Fitting a nanobody to a surface of mixed charge and grease

This site poses a problem of mixed chemistry. Hydrophobic side chains on the target's helices lie among glutamates, lysines and arginines, so a binder has to cover nonpolar surface without stranding the charges beside it. The target is a bacterial pyruvate/ketoisovalerate oxidoreductase catalytic domain-containing protein, and the binder is a nanobody of 114 residues. All structures and binding effects here are computed, not measured, and may be mistaken.

Target sequence: MKKEIIFFGKGGQGLGVMGKILALSAILEGKEVSSSPSYGGEVTGGLSQSEVIVSDEKIDFPTVLEPDILIIFSQMAIPKTKNKIMIFYDPDLIDAGKLSKNHELIPVPATKMAMEISGERSIANMIMLGAVIAKTQMVKPESIIKIIHEELKGKNPELNEKAFMEGFRLR

Starting nanobody: QVQLVESGGGLVQVGGSLRLSCVVSGSIDFILLIGWYRQAPGKRREMVADITYGGIASYAGSVKGRFTISRDNAKKTSYLQMNNVKPEDTGVYYCRLFYLDDYWGQGTQVTVSS

Here is the predicted structure of the unmutated complex.
């Protein structure tokens, strides 16, 4: 198995956190991982992305050229791809009518669910990650939960676990 | 090789209390979200309560304030404390473990008599 993932959006939407948790979870399972930190997510409203490769085999080329999976939180300047891919999107943030129908489009109401769970949008990234893991099974959900509790210690890991599990059970 | 075994069901009078247990055994070391579901005759199985590994519980509106879910991670066990039971609480209660594949117990009957 090899999966190339891009998390795309704006600074402040937790793209780096999503990428880090996925990468560390894959490492915990003994998989090969390449991870790039989020770029362009500077001061205000800038576009940002986080890139992760997860593989059962050695990664010869550590940069995502053609993603298998694209997770989007912003409509503007969405990366173009040559091949049919899987696109996870939040229908509160993305107009699906502007996405190519050649791709597999997976709506995840992460913002709406975040507001229902906690009244805060900040956990929408964990809800989205839950839906991605449920659909792709690229890592085990228990690996994600372990990493959430390690990496978000002191940042309400219990709520982030709840958010992840709510997204995971949408499947 | 994962098994879920419910116990503690039986006959209980309206307004009474009952405690259900679910023990998880087999080749599973880390128990994720665990939940209790129930099914009345002729109805769909419905969520009653669930609890995350970190201890956040959620409840169906019909049982909120009357039922309490808990878990003991070291014993791989979940408990459902049912207080002030009503006739509509009658049904088969199932334990569910959320994993890559869902696991269900065989169920335990709860019958509320008036």
């Amino acid at each position: 198995m090899k999966k190339e993932i891009i998390f795309f959006g704006k600074g402040g939407q937790g793209l780096g956190v999503m990428g880090k948790i996925l990468a560390l979870s894959a490492i915990l399972e003994g998989k090969e991982v390449s991870s790039s930190p989020s770029y362009g997510g500077e001061v205000t409203g800038g576009l940002s992305q986080s890139e992760v490769i997860v593989s059962d085999e050695k990664i010869d080329f550590p940069t995502v050229l053609e993603p298998d999976i694209l997770i989007i939180f912003s409509q503007m300047a969405i990366p173009k791809t040559k091949n049919k891919i899987m696109i996870f999107y939040d229908p509160d943030l993305i107009d699906a009518g502007k996405l190519s129908k050649n791709h597999e489009l997976i709506p995840v109401p992460a913002t709406k669910m975040a507001m229902e769970i906690s009244g805060e949008r900040s956990i929408a990234n964990m809800i989205m990650l839950g839906a991605v893991i449920a659909k792709t099974q690229m890592v085990k959900p228990e690996s994600i939960i372990k990493i959430i509790h390690e990496e978000l210690k002191g940042k309400n890991p219990e709520l982030n676990e709840k958010a992840f599990m709510e997204g995971f059970r949408l499947r | 090789q994962v098994q879920l075994v419910e116990s503690g069901g039986g006959l209980v009078q309206v307004g009474g209390s009952l405690r259900l247990s679910c023990v998880v055994s087999g080749s599973i070391d880390f128990i994720l979200l665990i939940g209790w579901y129930r099914q009345a005759p002729g109805k769909r199985r419905e969520m009653v309560a669930d609890i995350t590994y970190g201890g956040i519980a959620s409840y169906a509106g019909s049982v909120k304030g009357r039922f309490t879910i808990s878990r003991d991670n070291a014993k791989k066990t979940s408990y459902l404390q049912m207080n002030n039971v009503k006739p509509e609480d009658t049904g088969v209660y199932y334990c569910r473990l959320f994993y890559l594949d869902d696991y269900w117990g065989q169920g335990t009957q709860v019958t509320v008599s008036s």

Residues are numbered sequentially along each chain, not by an antibody scheme. At the outset, the binder's CDR1 lies against target P141, E142, I145, K146 and M165. CDR2 meets I145, E158, E161, K162 and R169, while CDR3 reaches P141, E142, R169 and R171. Each round mutates the baseline, the best design so far, and is judged against it.

What does G54P, in CDR2, do to binding?

Prediction: It weakens binding greatly. The backbone of G54 hydrogen-bonds to target E161, whereas the proline variant has no reliable pose. Proline lacks an amide hydrogen and restricts the backbone, and either property could spoil this contact. G54 stays.

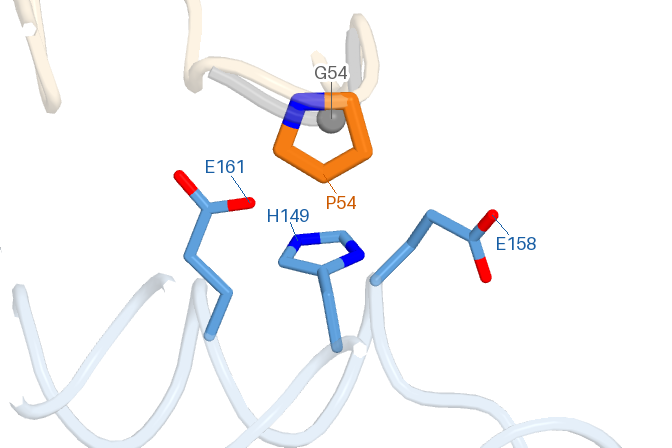
G54P on the baseline pose near target H149, E158 and E161, with the old residue gray, the new one orange and the target blue. The close-ups each come from a single predicted structure, whose polar contacts are dashed; only those that persist from model to model count as bonds in the text.

What is the consequence of F30Y in CDR1 plus Y53R in CDR2 for target engagement?

Prediction: Probably weaker engagement. F30 rests on target E142, I145 and K146, and Y53 touches I145 while its backbone bonds to E161. The variant cannot be placed with confidence. Added polarity around I145 may be the trouble, but the two mutations cannot be judged separately. Neither is kept.

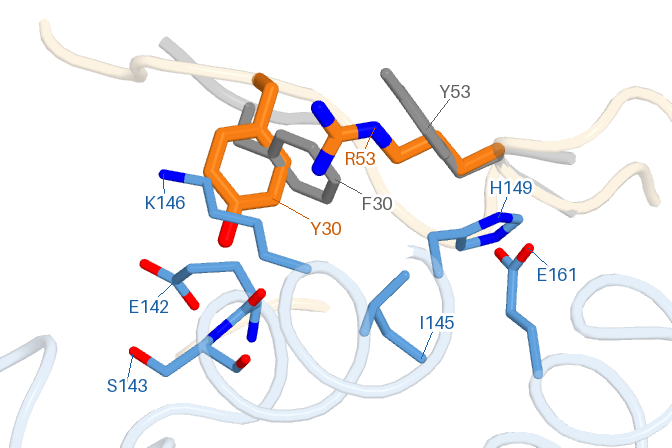
F30Y and Y53R on the baseline pose, near target E142, I145, K146 and E161.

Is complex formation favoured or disfavoured by S58T, in CDR2?

Prediction: Neither; formation is essentially unaffected. Serine and threonine both hydrogen-bond to target K162, so the hydroxyl keeps its role and the extra methyl seems to add little. The baseline retains S58.

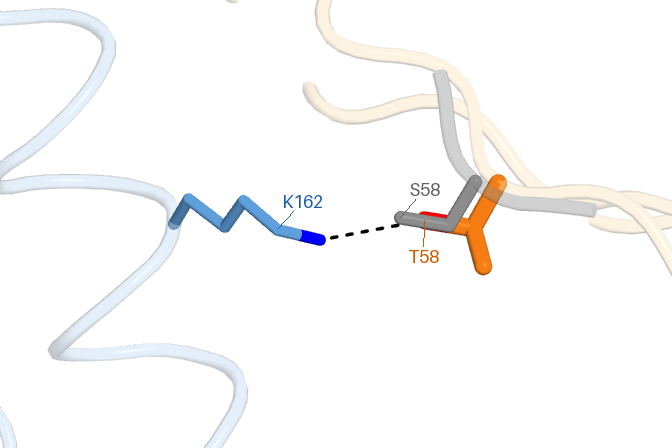
S58T beside target K162.

Before I put the CDR3 mutation L100Y on the order sheet, does it hurt binding?

Prediction: No, it helps a great deal. L100 touches only target P141. Tyrosine keeps that contact, extends to A134, Q137 and F168, and hydrogen-bonds to the backbone of V139, while its own backbone bonds to R171. A broad ring with a polar tip appears well suited to a hydrophobic patch edged by available backbone. Y100 enters the baseline.

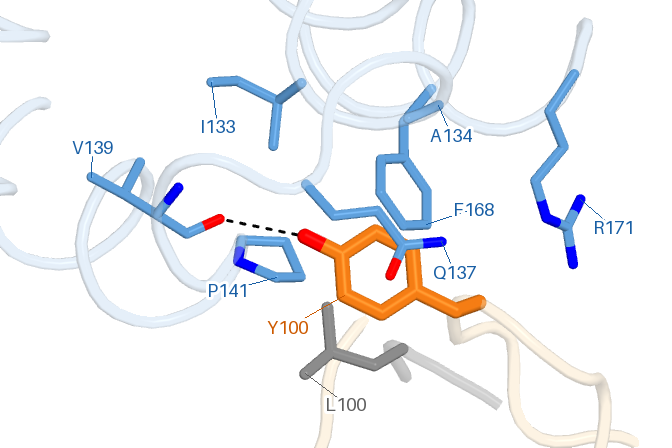
L100Y among target A134, Q137, V139, P141, F168 and R171.

What does L32P, in CDR1, do to binding?

Prediction: It weakens binding. In this baseline, L32 lies against target P141, E142 and M165. Proline keeps M165 but trades the other two for I145, and the binder's D50 comes close to target E166. That meeting of negative charges may contribute to the loss. The mutation is set aside.

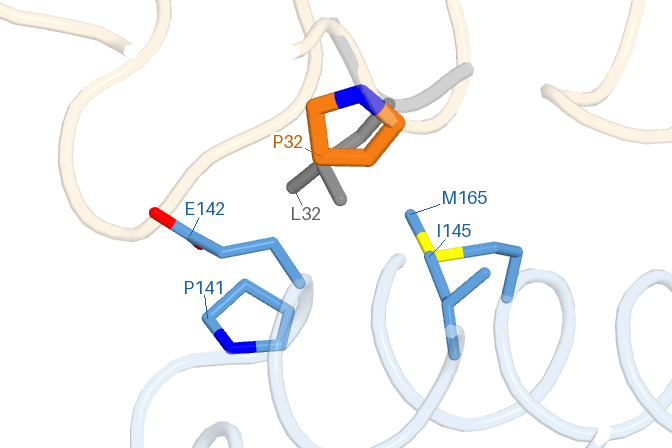
L32P with target P141, E142, I145 and M165.

How does T52L, in CDR2, affect target engagement?

Prediction: Probably much weaker engagement. T52 touches target K162, and leucine adds E161 and M165. Binder L32 and Y53 also pick up target I145 and H149, respectively. However, K162 loses its salt bridge to binder D50 and its hydrogen bond to S58, and binder L33 leaves M165. Leucine's shape seems to buy packing at the expense of its neighbours' interactions. T52 remains.

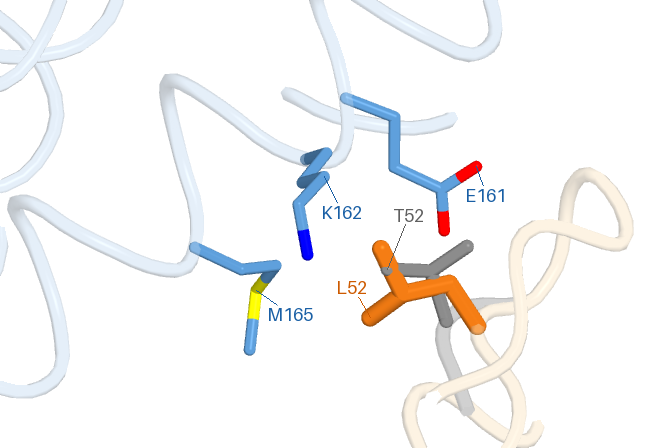
T52L against target E161, K162 and M165.

Does Y100S, in CDR3, favour or disfavour complex formation?

Prediction: Strongly disfavoured. Y100 covers target A134, Q137, P141 and F168 and bonds to V139 and R171; with serine, no dependable pose emerges. Serine offers a hydroxyl too, but presumably cannot reach as far or replace the ring's surface. Y100 is retained.

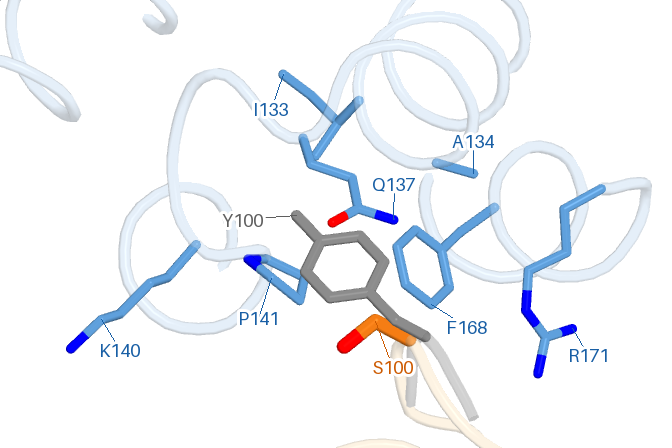
Y100S on the baseline pose, near target A134, Q137, P141, F168 and R171.

If I order F98L, in CDR3, am I hurting binding?

Prediction: Yes, binding suffers badly. F98 lies against target R169. Leucine touches F168 and R171 as well, and binder L32 gains target I145, but binder F30 loses I145 and the salt bridge from D50 to target K162 breaks. An aromatic face may suit arginine's flat, charged group better than an aliphatic chain does. The baseline keeps F98.

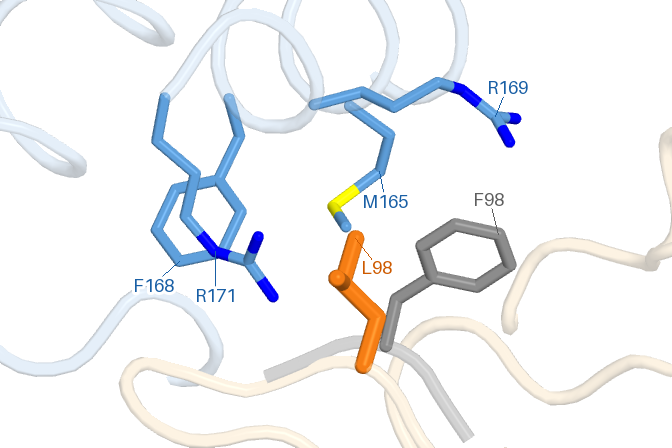
F98L near target F168, R169 and R171.

What do F30K in CDR1 and Y53K in CDR2 together do to binding?

Prediction: They weaken it sharply. Both original rings touch target I145, but the variant docks differently. K30 forms a salt bridge with target D95, and K53 hydrogen-bonds to the backbones of P91 and D92. Two lysines probably make poor cover for the original hydrophobic surface, though their separate effects are unknown. Both are discarded.

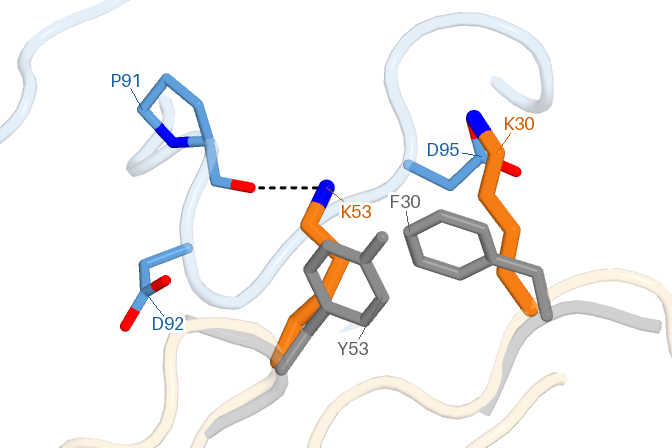
F30K and Y53K near target P91, D92 and D95, with the baseline binder superposed on the variant's pose.

What follows for target engagement from I56K, in CDR2?

Prediction: Probably far weaker engagement. I56 sits against target E158 and K162, and the lysine variant yields no trustworthy pose. Lysine could in principle pair with E158, but it would also bring positive charge near K162. Isoleucine plausibly fits by contacting the nonpolar stems of both, and it stays.

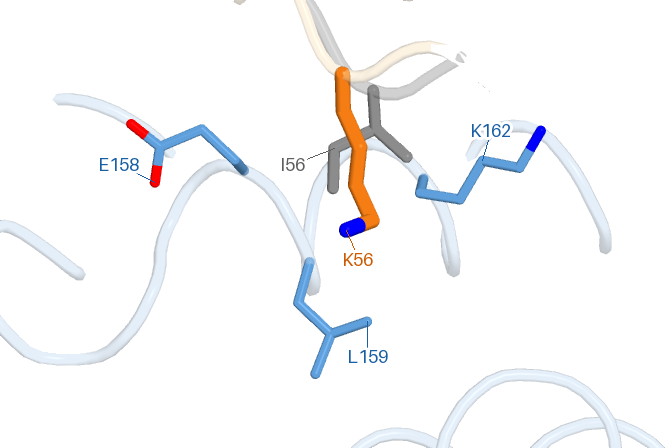
I56K beside target E158, L159 and K162.

Is complex formation favoured or disfavoured by L33W, in CDR1?

Prediction: Heavily disfavoured. L33 makes a hydrophobic contact with target M165, while the tryptophan variant's placement is uncertain. The large, rigid indole may simply need more room than is available. L33 is kept.

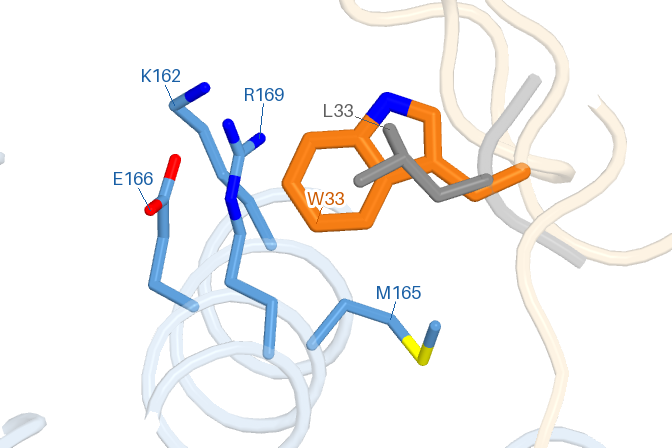
L33W near target K162, M165, E166 and R169.

Before F98Q goes on the order sheet, does this CDR3 mutation hurt binding?

Prediction: Yes, binding suffers severely. Replacing the ring that rests on target R169 leaves no convincing pose. With both a polar and an aliphatic substitute faring poorly, the aromatic ring itself looks important. F98 stays again.

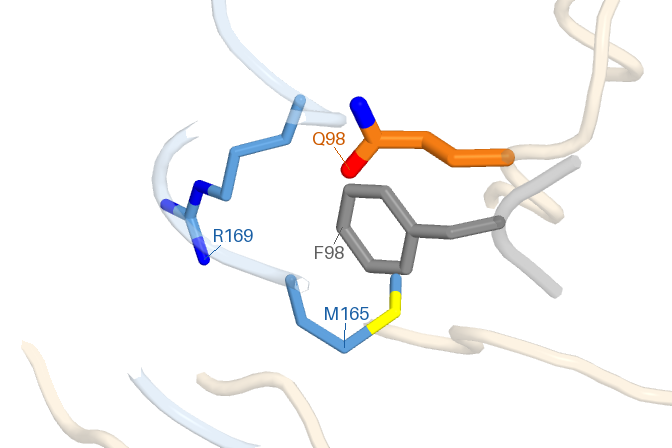
F98Q beside target M165 and R169.

What does L32D, in CDR1, do to binding?

Prediction: It weakens binding markedly. L32 contacts target P141, E142 and M165, and the aspartate variant has no well-defined pose. A carboxylate here would probably be costly to strip of water and be repelled by E142. The baseline is unchanged.

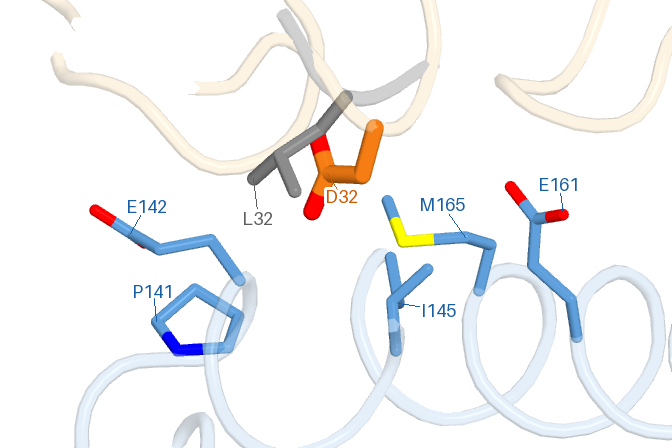
L32D on the baseline pose, near target P141, E142 and M165.

What is the consequence of T52I plus G54S, both in CDR2, for target engagement?

Prediction: Probably stronger engagement. Isoleucine extends position 52 from target K162 to E161 and M165. Serine preserves the backbone bond from position 54 to E161 and adds a second hydrogen bond to it. Isoleucine reaches the same residues as leucine does, yet the bonds to K162 survive, perhaps because it branches at the beta carbon as threonine does. Neither mutation can take sole credit, and both join the baseline.

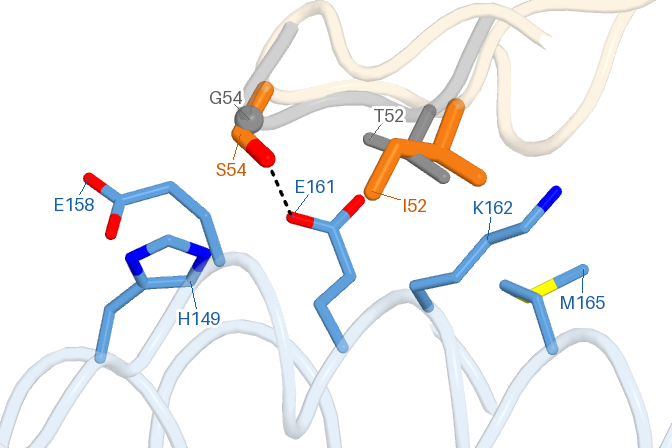
T52I and G54S with target E161, K162 and M165.

Is complex formation favoured or disfavoured by I52V, in CDR2?

Prediction: Disfavoured. Valine touches the same target residues, E161, K162 and M165, so the contacts alone do not explain the drop. Being one carbon smaller, it may fill the space less snugly. I52 is retained.

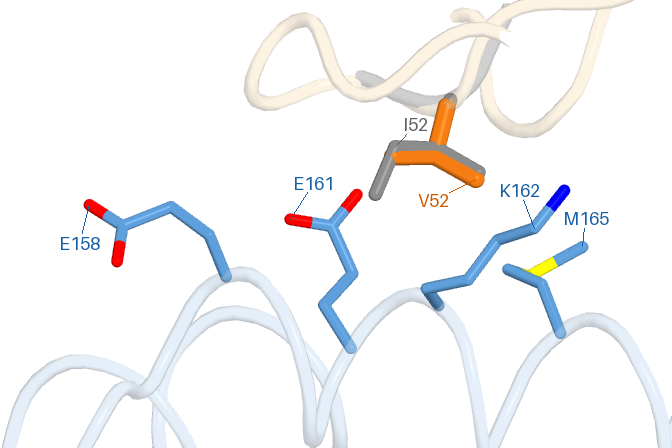
I52V against target E161, K162 and M165.

Before I order L32P in CDR1, now alongside I52 and S54, does it hurt binding?

Prediction: No, it actually helps. Proline keeps leucine's contacts with target P141 and M165 and gives up E142. Binder F30 loses target K146 and Y100 loses A134, so added contacts do not account for the gain. Unlike in the earlier proline round, P141 is held and no new approach of binder D50 to target E166 appears. The altered CDR2 may let the proline settle differently. P32 is carried forward.

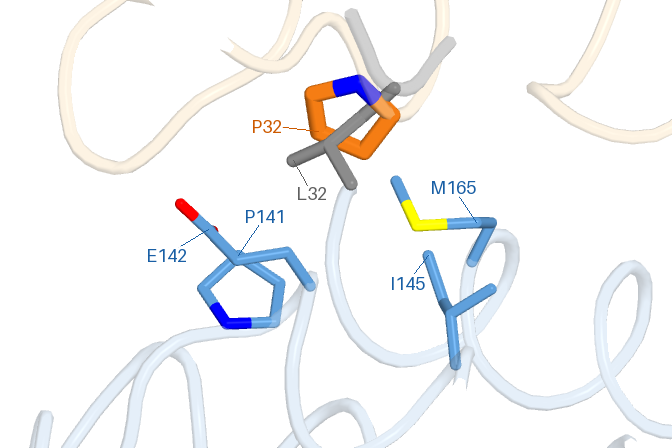
L32P with target P141, E142, I145 and M165.

The best design overall carries L32P, T52I, G54S and L100Y. It is predicted to bind far better than the starting nanobody, and its interface is modelled with confidence.

Final nanobody: QVQLVESGGGLVQVGGSLRLSCVVSGSIDFIPLIGWYRQAPGKRREMVADIIYSGIASYAGSVKGRFTISRDNAKKTSYLQMNNVKPEDTGVYYCRLFYYDDYWGQGTQVTVSS

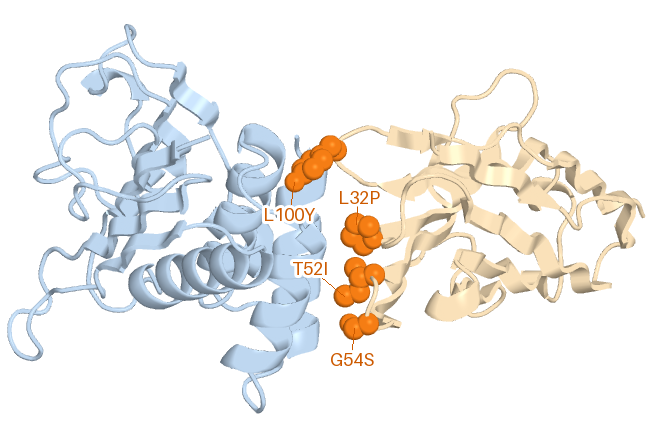
The whole final complex, with the target pale blue, the binder pale orange and side chains that differ from the start as orange spheres.

What does this target want from a binder? In CDR3, the predictions favour tyrosine at 100, spanning target P141 and F168 and bonding to the backbone of V139, and an aromatic ring at 98 against R169. In CDR1, they favour phenylalanine at 30 over I145 and modestly sized nonpolar residues at 32 and 33 against M165, with proline at 32 preferred only in the company of I52 and S54.

In CDR2, the favoured arrangement has isoleucines at 52 and 56 along target K162, tyrosine at 53 and serine at 54 bonding to E161, and a small hydroxyl residue at 58. Salt bridges from binder D50 to target K162 and R169, and from D102 to R171, complete the modelled interface, though neither aspartate is tested by mutation.

The predictions argue against charge at 32 or 56, paired polar replacements at 30 and 53, proline at 54, tryptophan at 33, leucine or valine in place of I52, and loss of the ring at 98 or 100. They favour extra packing where it leaves the polar network around target K162 intact.